Antibody Fv design against a Streptomyces DUF4333 domain-containing protein

Target sequence, possibly a single domain of the protein: MPKSFSSLASWSLAAAAAAALLVGCSSEAKLAKDEVANSVAEKLAAQTGQPKPDVTCPEDLAGKVGTSLRCKLTATDGTSFGVTVKVTSVEGSTIHYDIKVDETAS

Starting Fv: VH: QVQLVQSGAEVKKPGASVKVSCKASGYNFTFYYMHWVRQAPGQGLEWMGRIRFQSGDTKYAPRLQDRVTMTRDTSTSTVYMELSSLRSEDTAVYYCARAGWTGIDYWGQGTTVTVSS VL: DVVMTQSPLSLPVTLGQPASISCKSSQSLVTDTGKNLLNWFQQRPGQSPRRLIYWASNRDSGVPDRFSGSGSGTDFTLKISRVEAEDVGVYYCMQERHYPHTFGQGTRLEIK

The predicted pose of the binder on its target:
Amino acid sequence: MPKSFSSLASWSLAAAAAAALLVGCSSEAKLAKDEVANSVAEKLAAQTGQPKPDVTCPEDLAGKVGTSLRCKLTATDGTSFGVTVKVTSVEGSTIHYDIKVDETAS
Amino acid sequence: QVQLVQSGAEVKKPGASVKVSCKASGYNFTFYYMHWVRQAPGQGLEWMGRIRFQSGDTKYAPRLQDRVTMTRDTSTSTVYMELSSLRSEDTAVYYCARAGWTGIDYWGQGTTVTVSS
Amino acid sequence: DVVMTQSPLSLPVTLGQPASISCKSSQSLVTDTGKNLLNWFQQRPGQSPRRLIYWASNRDSGVPDRFSGSGSGTDFTLKISRVEAEDVGVYYCMQERHYPHTFGQGTRLEIK
């Protein structure tokens, strides 16, 4: 389900935590950094109608409400934009999160 | 749907200036650049520079940097390219071209600028 | 400036036959994340350029699958598996890795 609309990149759809290495002995879901990066890129492509952008994330996204992760979107000329990924809810092994792209390049 | 609509053809004398407009619509401009590329008759493509719509930041080709100015008007979603001290070799079709995350991906219809004495 | 060298500059092709266009860059076009910032454009007679390929090998939306791009670093190729009449035009490679951005000279594809 959509969570909220707060910005250009604020579409909030469930991201599958099932692709993360969710250890069966762990009570906490997580999403591997490459899977987060791909999910963010897919959402941005869908929102803009563009091909998937080049997104990298520095670490896994822990499935704990309020967890925030700073990823990087790199444009064609090497200019980058910060991307904030914030967990809004966790339902079993499914992690829901919001995405916000900085409007100012870094 | 994306549209880049450029101003009409111009005829100028050497030494004059020309200002070409490019009105953008149909997309969110925040993460896009607008490039300007020109094509002299029967010739290839020459990159002139680009402007980031959100910030107004510019980068120009070194060959043209003393004569080109790019600006934008956020209230009208329009980008401008001004070329001063015109010469006959500036006769060309001038294109605005949008660049997203994967580079230039959409071109305006072109504006013919003719410089003749 | 990064020099982009296309070959051939003139490419007469029989309908239904393959075509291949080379583009060589005087400097590497690869980024820190492994992307090659080389795009291909088609300019049909009397029209604005249209993007065919981005990042060396990715076909743009709506581009027929007979078009493919390949290569990395400094050597790139555009291929058309089976030339059709509508493919007549000039093809340009463009590098966006270095400032100023530069184009190849263009390859004129024509039906013989």

The site spanned helix, strand and loop segments of the target. Heavy-chain Trp101 lay against target Leu44, Thr48, Gln50, Pro53 and Leu73, while heavy-chain Phe31 covered a nonpolar strand patch at target Phe81 and Val101. Among the acidic loop residues, target Asp77 formed a salt bridge with heavy-chain Arg50, and target Asp54 a hydrogen bond with light-chain Thr33.

None of these antibodies was made or assayed, so all structures and outcomes were computed predictions. Residues were numbered sequentially along each chain, without an antibody numbering scheme. Each mutant was built from and compared with the parent, the best design up to that point.

Mutant 1. Light-chain Glu96, in CDR-L3, only grazed target Thr76 and Asp77 and was changed to Met. The mutant was about level with the parent by the score, and the change was not kept. Met stayed just as peripheral, although some contacts rearranged elsewhere. The charge at this position seemed to matter little.

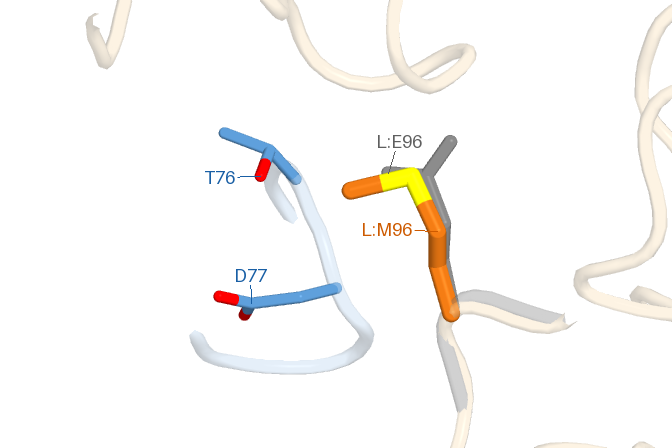
Light-chain Glu96 to Met beside target Thr76 and Asp77, with the old binder laid onto the new pose (old side chain gray, new orange, target residues blue). Each close-up shows one of several predicted models, with close polar atoms joined by dashes; the text follows the consensus of the predictions, so the two can differ.

Mutant 2. Heavy-chain Gly100 to Val was combined with light-chain Leu37 to Val. The glycine had brushed target Gln50 and Thr76, and the leucine had rested on that same threonine. By the score, the pair was inferior and was dropped. No reliable pose emerged. A branched side chain may have crowded CDR-H3, or shortening the leucine may have left target Thr76 less supported.

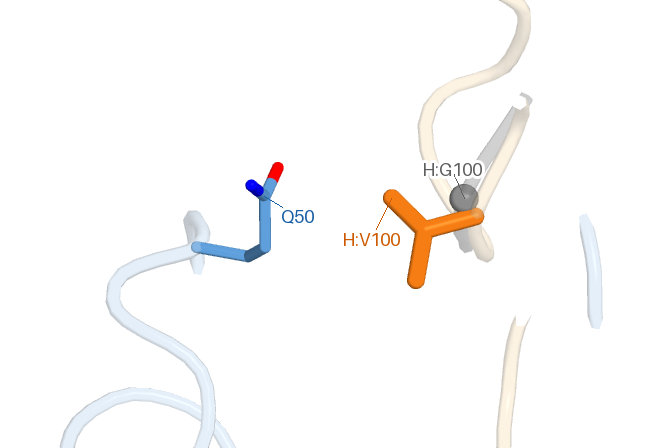
Heavy-chain Gly100 to Val near target Gln50.

Mutant 3. Heavy-chain Thr102, which sat against target Pro51 from CDR-H3, was changed to Tyr. This proved far inferior by the score, and the parent stood. The complex could not be modelled with confidence. Probably there was too little room for an aromatic ring beside the target loop.

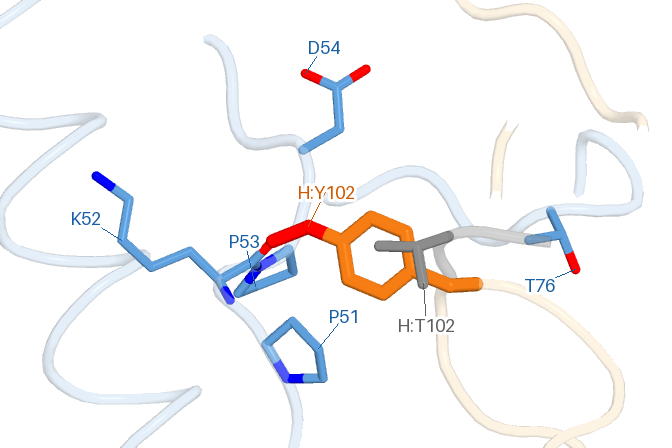
Heavy-chain Thr102 to Tyr with target Pro51, Lys52, Pro53, Asp54 and Thr76.

Mutant 4. The changes were heavy-chain Tyr33 to Phe, in CDR-H1, and light-chain Tyr54 to His, in the framework. The first tyrosine had hydrogen-bonded to target Thr79, and the second had leaned on target Pro51. Superior by the score, this mutant became the parent. Heavy-chain Phe33 lay against target Asp77 and Thr79, light-chain His54 kept the proline contact, and heavy-chain Phe31 reached target Asp102. The hydroxyl bond to target Thr79 appeared dispensable, but neither change could be credited alone.

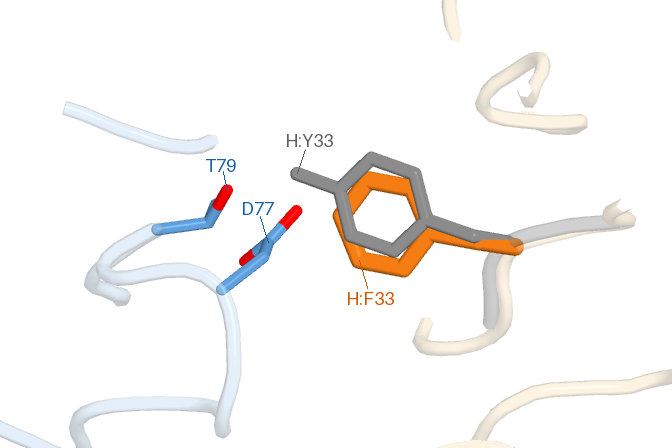
Heavy-chain Tyr33 to Phe at target Asp77 and Thr79, with the old binder laid onto the new pose.

Mutant 5. In CDR-L1, light-chain Lys35, which touched target Asp54, was changed to Arg. The result was inferior by the score, so Lys stayed. Arg added a salt bridge to the aspartate, but heavy-chain Phe31 traded target Phe81 and Asp102 for Thr48, and heavy-chain Trp101 lost its backbone pairing with target Thr76 while gaining a bond to target Gln50. The new charge pair may have come at the expense of the heavy chain's fit.

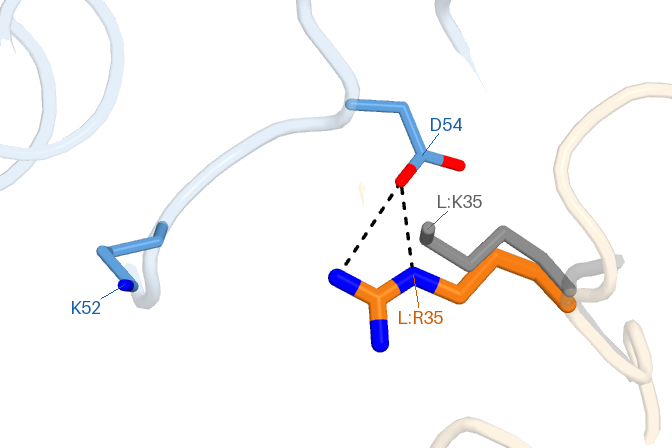
Light-chain Lys35 to Arg beside target Lys52 and Asp54.

Mutant 6. Heavy-chain Phe31 to Arg came with light-chain Glu96 to Asn. In this parent the phenylalanine contacted target Leu13, Phe81, Val101, Asp102 and Glu103, and the glutamate met target Thr76. The mutant was far inferior by the score and was discarded. Its placement on the target was uncertain. Despite the nearby acids, Arg plausibly suited the nonpolar patch poorly, though Asn could also have contributed.

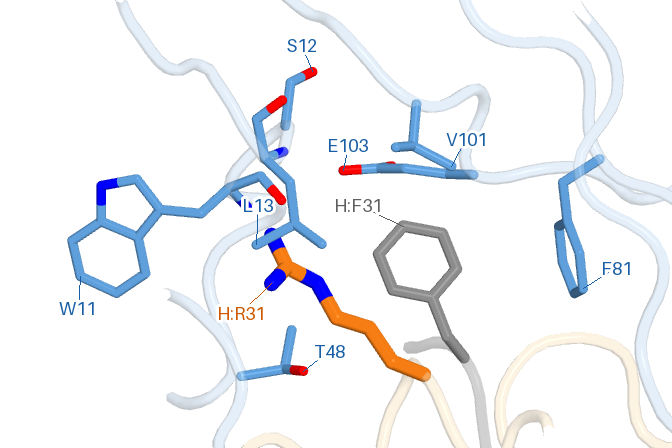
Heavy-chain Phe31 to Arg, laid onto the parent's pose, among target Trp11, Leu13, Phe81, Val101 and Glu103.

Mutant 7. This mutant carried heavy-chain Phe29 to Trp and light-chain Thr33 to Tyr. The phenylalanine had made no lasting target contact, whereas the threonine had touched and hydrogen-bonded to target Asp54. The score placed it as far inferior, and neither change survived. With no dependable pose, the cause stayed open: Trp may have distorted CDR-H1 from within, or Tyr may have been too long to keep the aspartate bond.

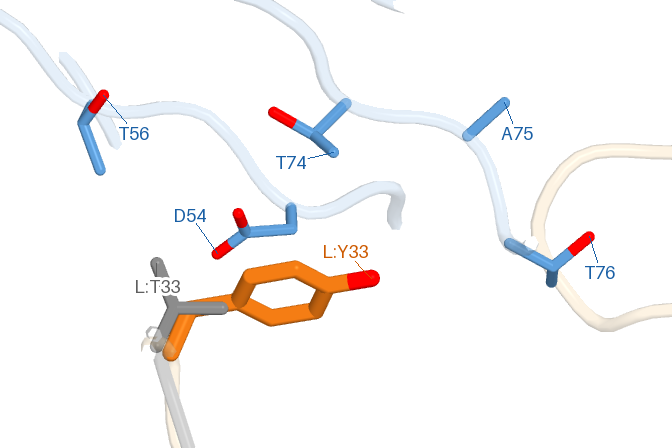
Light-chain Thr33 to Tyr near target Asp54, Thr56, Thr74, Ala75 and Thr76.

Mutant 8. Light-chain Thr33 to Trp and light-chain Glu96 to His replaced partners of target Asp54 and Thr76, respectively. The combination was far inferior by the score and was set aside. Trp spread over target Asp54, Thr56 and Thr74 without the hydrogen bond, and His only skimmed target Asp77. The pose shifted, breaking the backbone pairing of heavy-chain Trp101 with target Thr76. Together with mutant 7, this suggested that light-chain position 33 suited a small polar residue, although neither mutant isolated it.

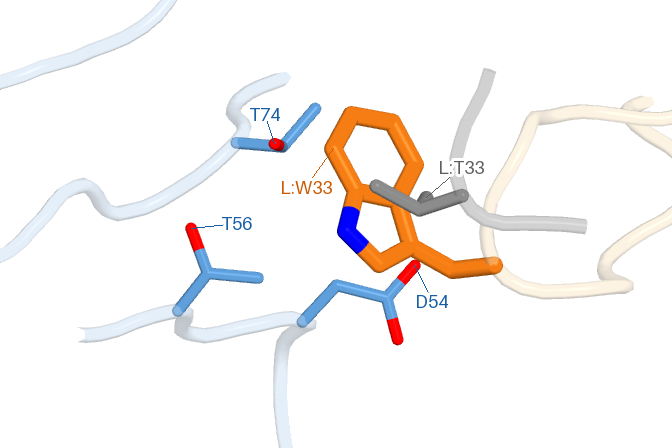
Light-chain Thr33 to Trp with target Asp54, Thr56 and Thr74.

Mutant 9. Heavy-chain Phe53, a CDR-H2 residue resting on target Leu8, was changed to Leu. The parent was retained, as the mutant was inferior by the score. The new side chain found no stable partner, and heavy-chain Phe31 came away from target Phe81, Val101 and Asp102. The lost ring may have helped to seat the neighbouring CDR-H1 loop.

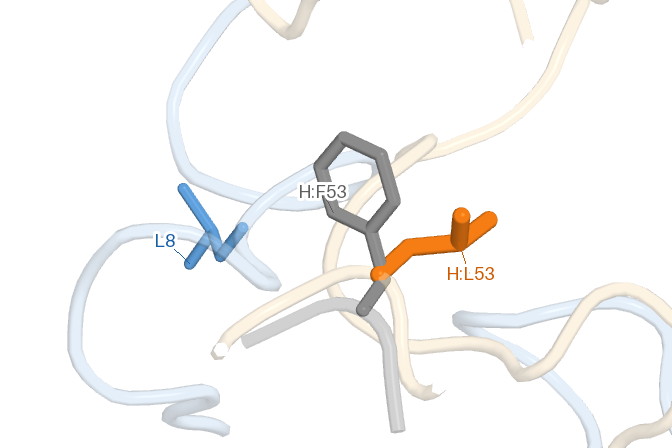
Heavy-chain Phe53 to Leu near target Leu8.

Mutant 10. Heavy-chain Phe31 to Trp altered the ring that lay among target Leu13, Phe81, Val101, Asp102 and Glu103. The change was superior by the score and was carried forward. Trp held target Phe81 and Val101, reached target Trp11 and hydrogen-bonded to the backbone of target Asp102. An indole offers both a broad nonpolar face and an NH donor, which likely suited a hydrophobic patch bordered by exposed backbone.

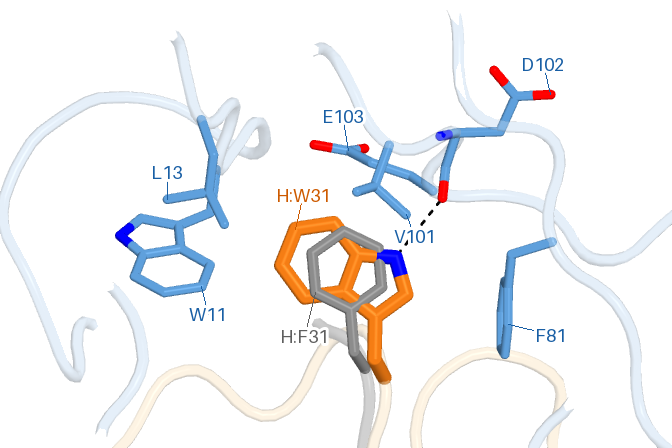
Heavy-chain Phe31 to Trp among target Trp11, Leu13, Phe81, Val101, Asp102 and Glu103.

Mutant 11. Heavy-chain Trp101 to Val was paired with light-chain Trp55 to Phe. The former tryptophan had contacted target Leu44, Thr48, Gln50, Pro53 and Leu73, with its backbone bonded to target Gln50 and Thr76. The latter, in CDR-L2, had covered target Pro53 and Asp54 and hydrogen-bonded to target Thr76. Far inferior by the score, the mutant was rejected. It gave no trustworthy pose, perhaps because shrinking both residues removed too much of the interface core.

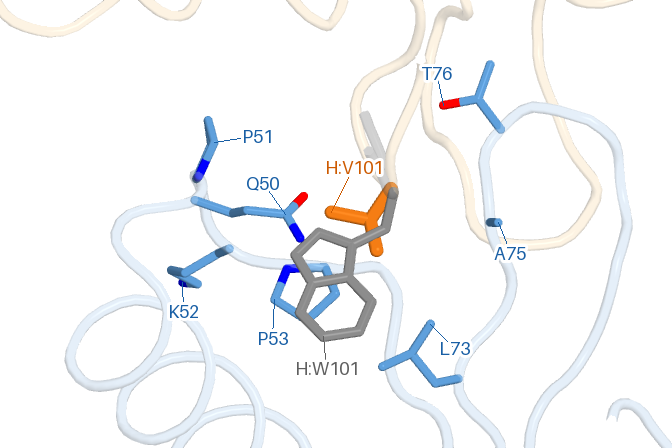
Heavy-chain Trp101 to Val, laid onto the parent's pose, near target Gln50, Pro53, Leu73 and Thr76.

Mutant 12. Heavy-chain Trp101 to Phe was made alone, in the same pocket around target Leu44, Pro53 and Leu73. It came out inferior by the score, and Trp remained. Phe touched the same residues, but neither its backbone nor light-chain Trp55 still bonded to target Thr76. The smaller ring probably filled the pocket less completely.

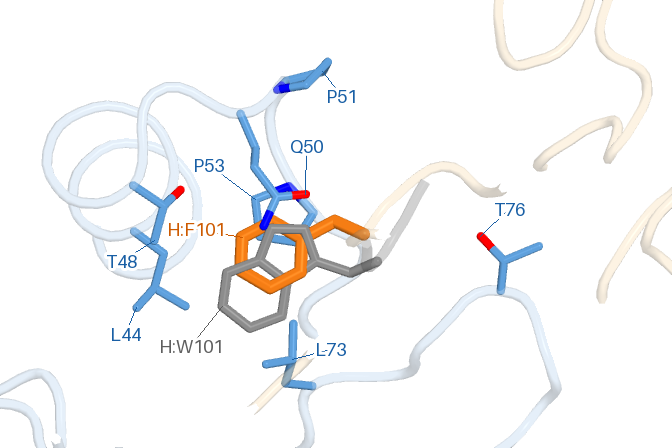
Heavy-chain Trp101 to Phe among target Leu44, Thr48, Gln50, Pro53, Leu73 and Thr76.

Mutant 13. Heavy-chain Thr102 to Val was joined by light-chain Tyr99 to Arg. The threonine had lain against target Pro51, and the tyrosine, in CDR-L3, had only just reached target Asp77. By the score this mutant was superior, and both changes entered the parent. Val kept the proline contact and bonded through its backbone to target Thr76, while Arg stayed at the fringe of target Asp77 without a salt bridge. A nonpolar residue shaped like Thr may have suited the proline, or positive charge may have complemented the acidic loop; the two effects were not separated.

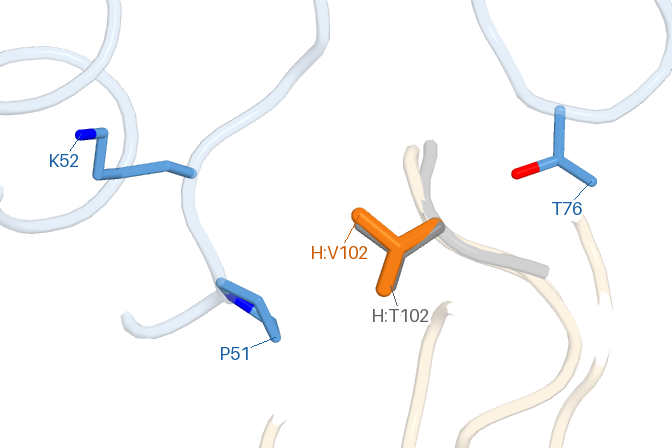
Heavy-chain Thr102 to Val beside target Pro51, Lys52 and Thr76.

Mutant 14. Heavy-chain Trp101 to Phe was combined with light-chain Glu96 to Met. In the new parent, the tryptophan lay against target Leu44, Thr48, Pro53 and Leu73 and bonded through its backbone to target Thr76, which the glutamate also touched. The pair was inferior by the score and went no further. Phe kept the pocket contacts and backbone pairing and added target Gln50, while Met still met target Thr76. These contacts explained little, but mutants 1 and 12 pointed to the smaller ring.

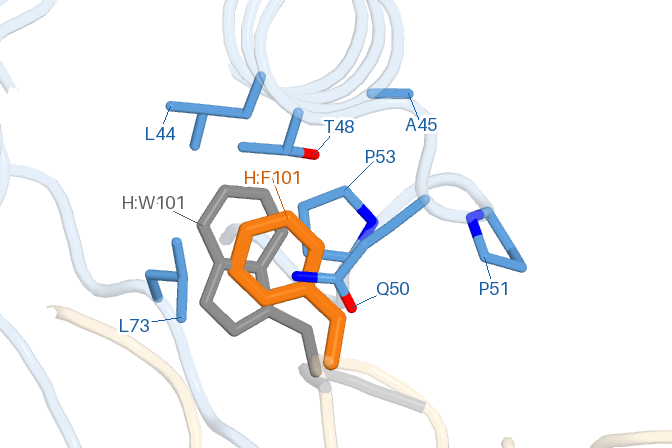
Heavy-chain Trp101 to Phe with target Leu44, Thr48, Gln50, Pro53 and Leu73.

Mutant 15. Heavy-chain Trp31, which covered target Trp11, Phe81 and Val101 and bonded to the backbone of target Asp102, was changed to Leu. The score showed the mutant to be inferior, leaving the parent in place. Leu made only glancing contact with target Phe81 and Asp102. Hydrophobicity alone apparently could not replace the reach and hydrogen bond of the indole.

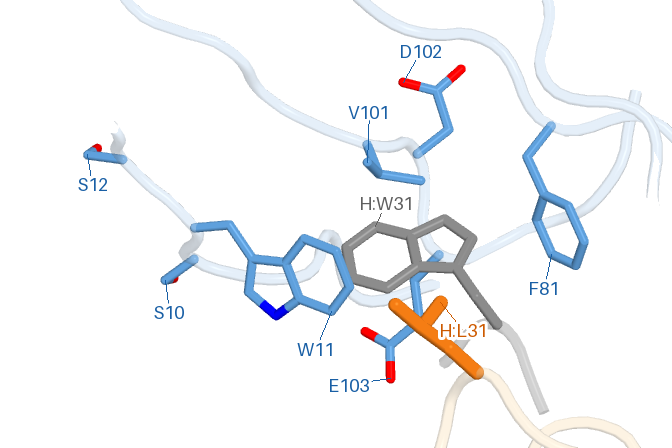
Heavy-chain Trp31 to Leu near target Trp11, Phe81, Val101 and Asp102.

Mutant 16. Heavy-chain Trp31 to Leu, at the target Phe81 patch, was accompanied by light-chain Leu37 to His, at a CDR-L1 position resting on target Thr76. This mutant was inferior by the score and was not adopted. His kept that contact and added a bond to the threonine's backbone. Heavy-chain Leu31, however, merely brushed target Thr48 and Gln50, and heavy-chain Thr30 left target Glu103. Any benefit from His seemed too small to offset the missing indole.

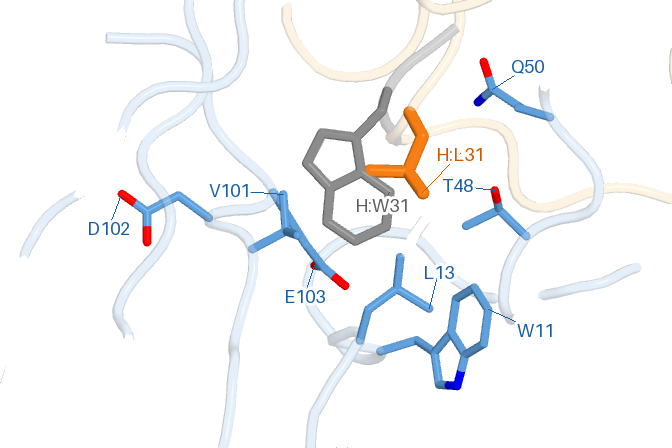
Heavy-chain Trp31 to Leu with target Trp11, Thr48, Gln50, Val101 and Glu103.

Mutant 17. Heavy-chain Tyr32, which leaned on target Gln50 from CDR-H1, was changed to Thr. Mutant and parent were roughly tied by the score, so Tyr was kept. Thr made no persistent contact with the target, which suggested that the ring's contact had contributed little.

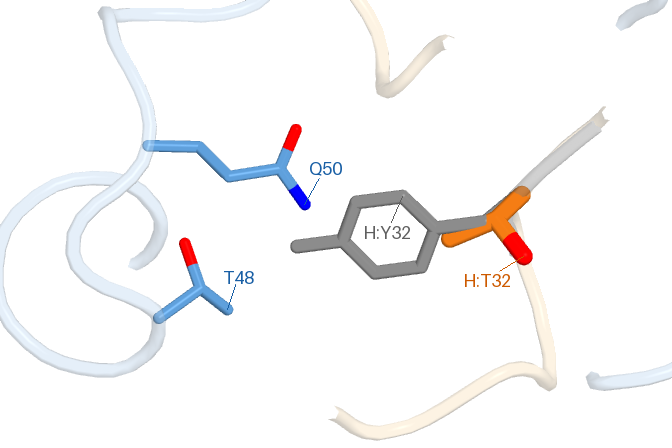
Heavy-chain Tyr32 to Thr near target Thr48 and Gln50.

Mutant 18. Heavy-chain Trp31 to Leu and heavy-chain Trp101 to Phe together altered the residues on the target's Phe81 patch and in its Leu44 pocket. The outcome was inferior by the score, and the parent stood. Leu contacted only target Val101, and Phe stayed in the pocket. Heavy-chain residues 101 to 103 lost their backbone bonds to target Thr76, although light-chain Glu96 gained a bond to it. As with each change alone, smaller side chains probably fitted these surfaces less well.

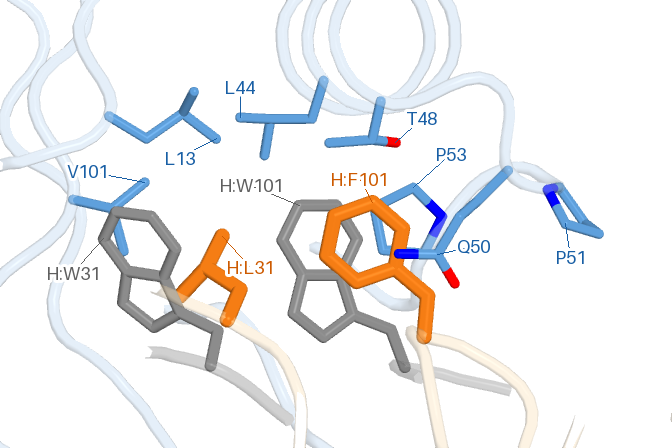
Heavy-chain Trp101 to Phe and Trp31 to Leu with target Leu13, Leu44, Thr48, Gln50, Pro53 and Val101.

The best design was mutant 13, which was far superior to the start by the score and had a confidently predicted interface. It carried heavy-chain Phe31 to Trp, Tyr33 to Phe and Thr102 to Val, with light-chain Tyr54 to His and Tyr99 to Arg.

Final Fv: VH: QVQLVQSGAEVKKPGASVKVSCKASGYNFTWYFMHWVRQAPGQGLEWMGRIRFQSGDTKYAPRLQDRVTMTRDTSTSTVYMELSSLRSEDTAVYYCARAGWVGIDYWGQGTTVTVSS VL: DVVMTQSPLSLPVTLGQPASISCKSSQSLVTDTGKNLLNWFQQRPGQSPRRLIHWASNRDSGVPDRFSGSGSGTDFTLKISRVEAEDVGVYYCMQERHRPHTFGQGTRLEIK

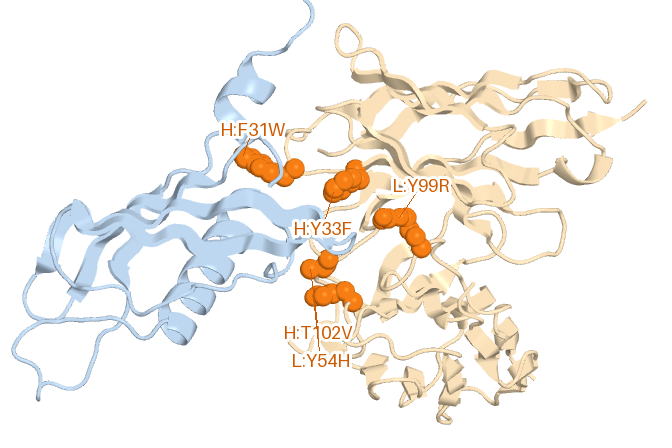
The whole final complex, with the target pale blue, the binder pale orange and the side chains that differ from the start as orange spheres.

The predictions favored a binder anchored by large aromatic residues: heavy-chain Trp101 against target Leu44, Thr48, Pro53 and Leu73, and heavy-chain Trp31 across target Trp11, Phe81 and Val101, with a bond to the adjacent backbone. They also favored a compact residue at heavy-chain position 102 beside target Pro51, with the CDR-H3 backbone bonded to target Thr76. Heavy-chain Phe33 with light-chain His54, and heavy-chain Val102 with light-chain Arg99, were supported only as pairs. Polar contacts persisted from light-chain Thr33 to target Asp54 and from heavy-chain Arg50, which was never varied, to target Asp77.

The predictions disfavored shrinking either tryptophan anchor or heavy-chain Phe53, and placing Tyr at heavy-chain position 102. On evidence from paired changes only, they also disfavored Arg at heavy-chain position 31 and large rings at light-chain position 33. An added salt bridge or hydrogen bond did not improve predicted binding when the anchors lost their fit.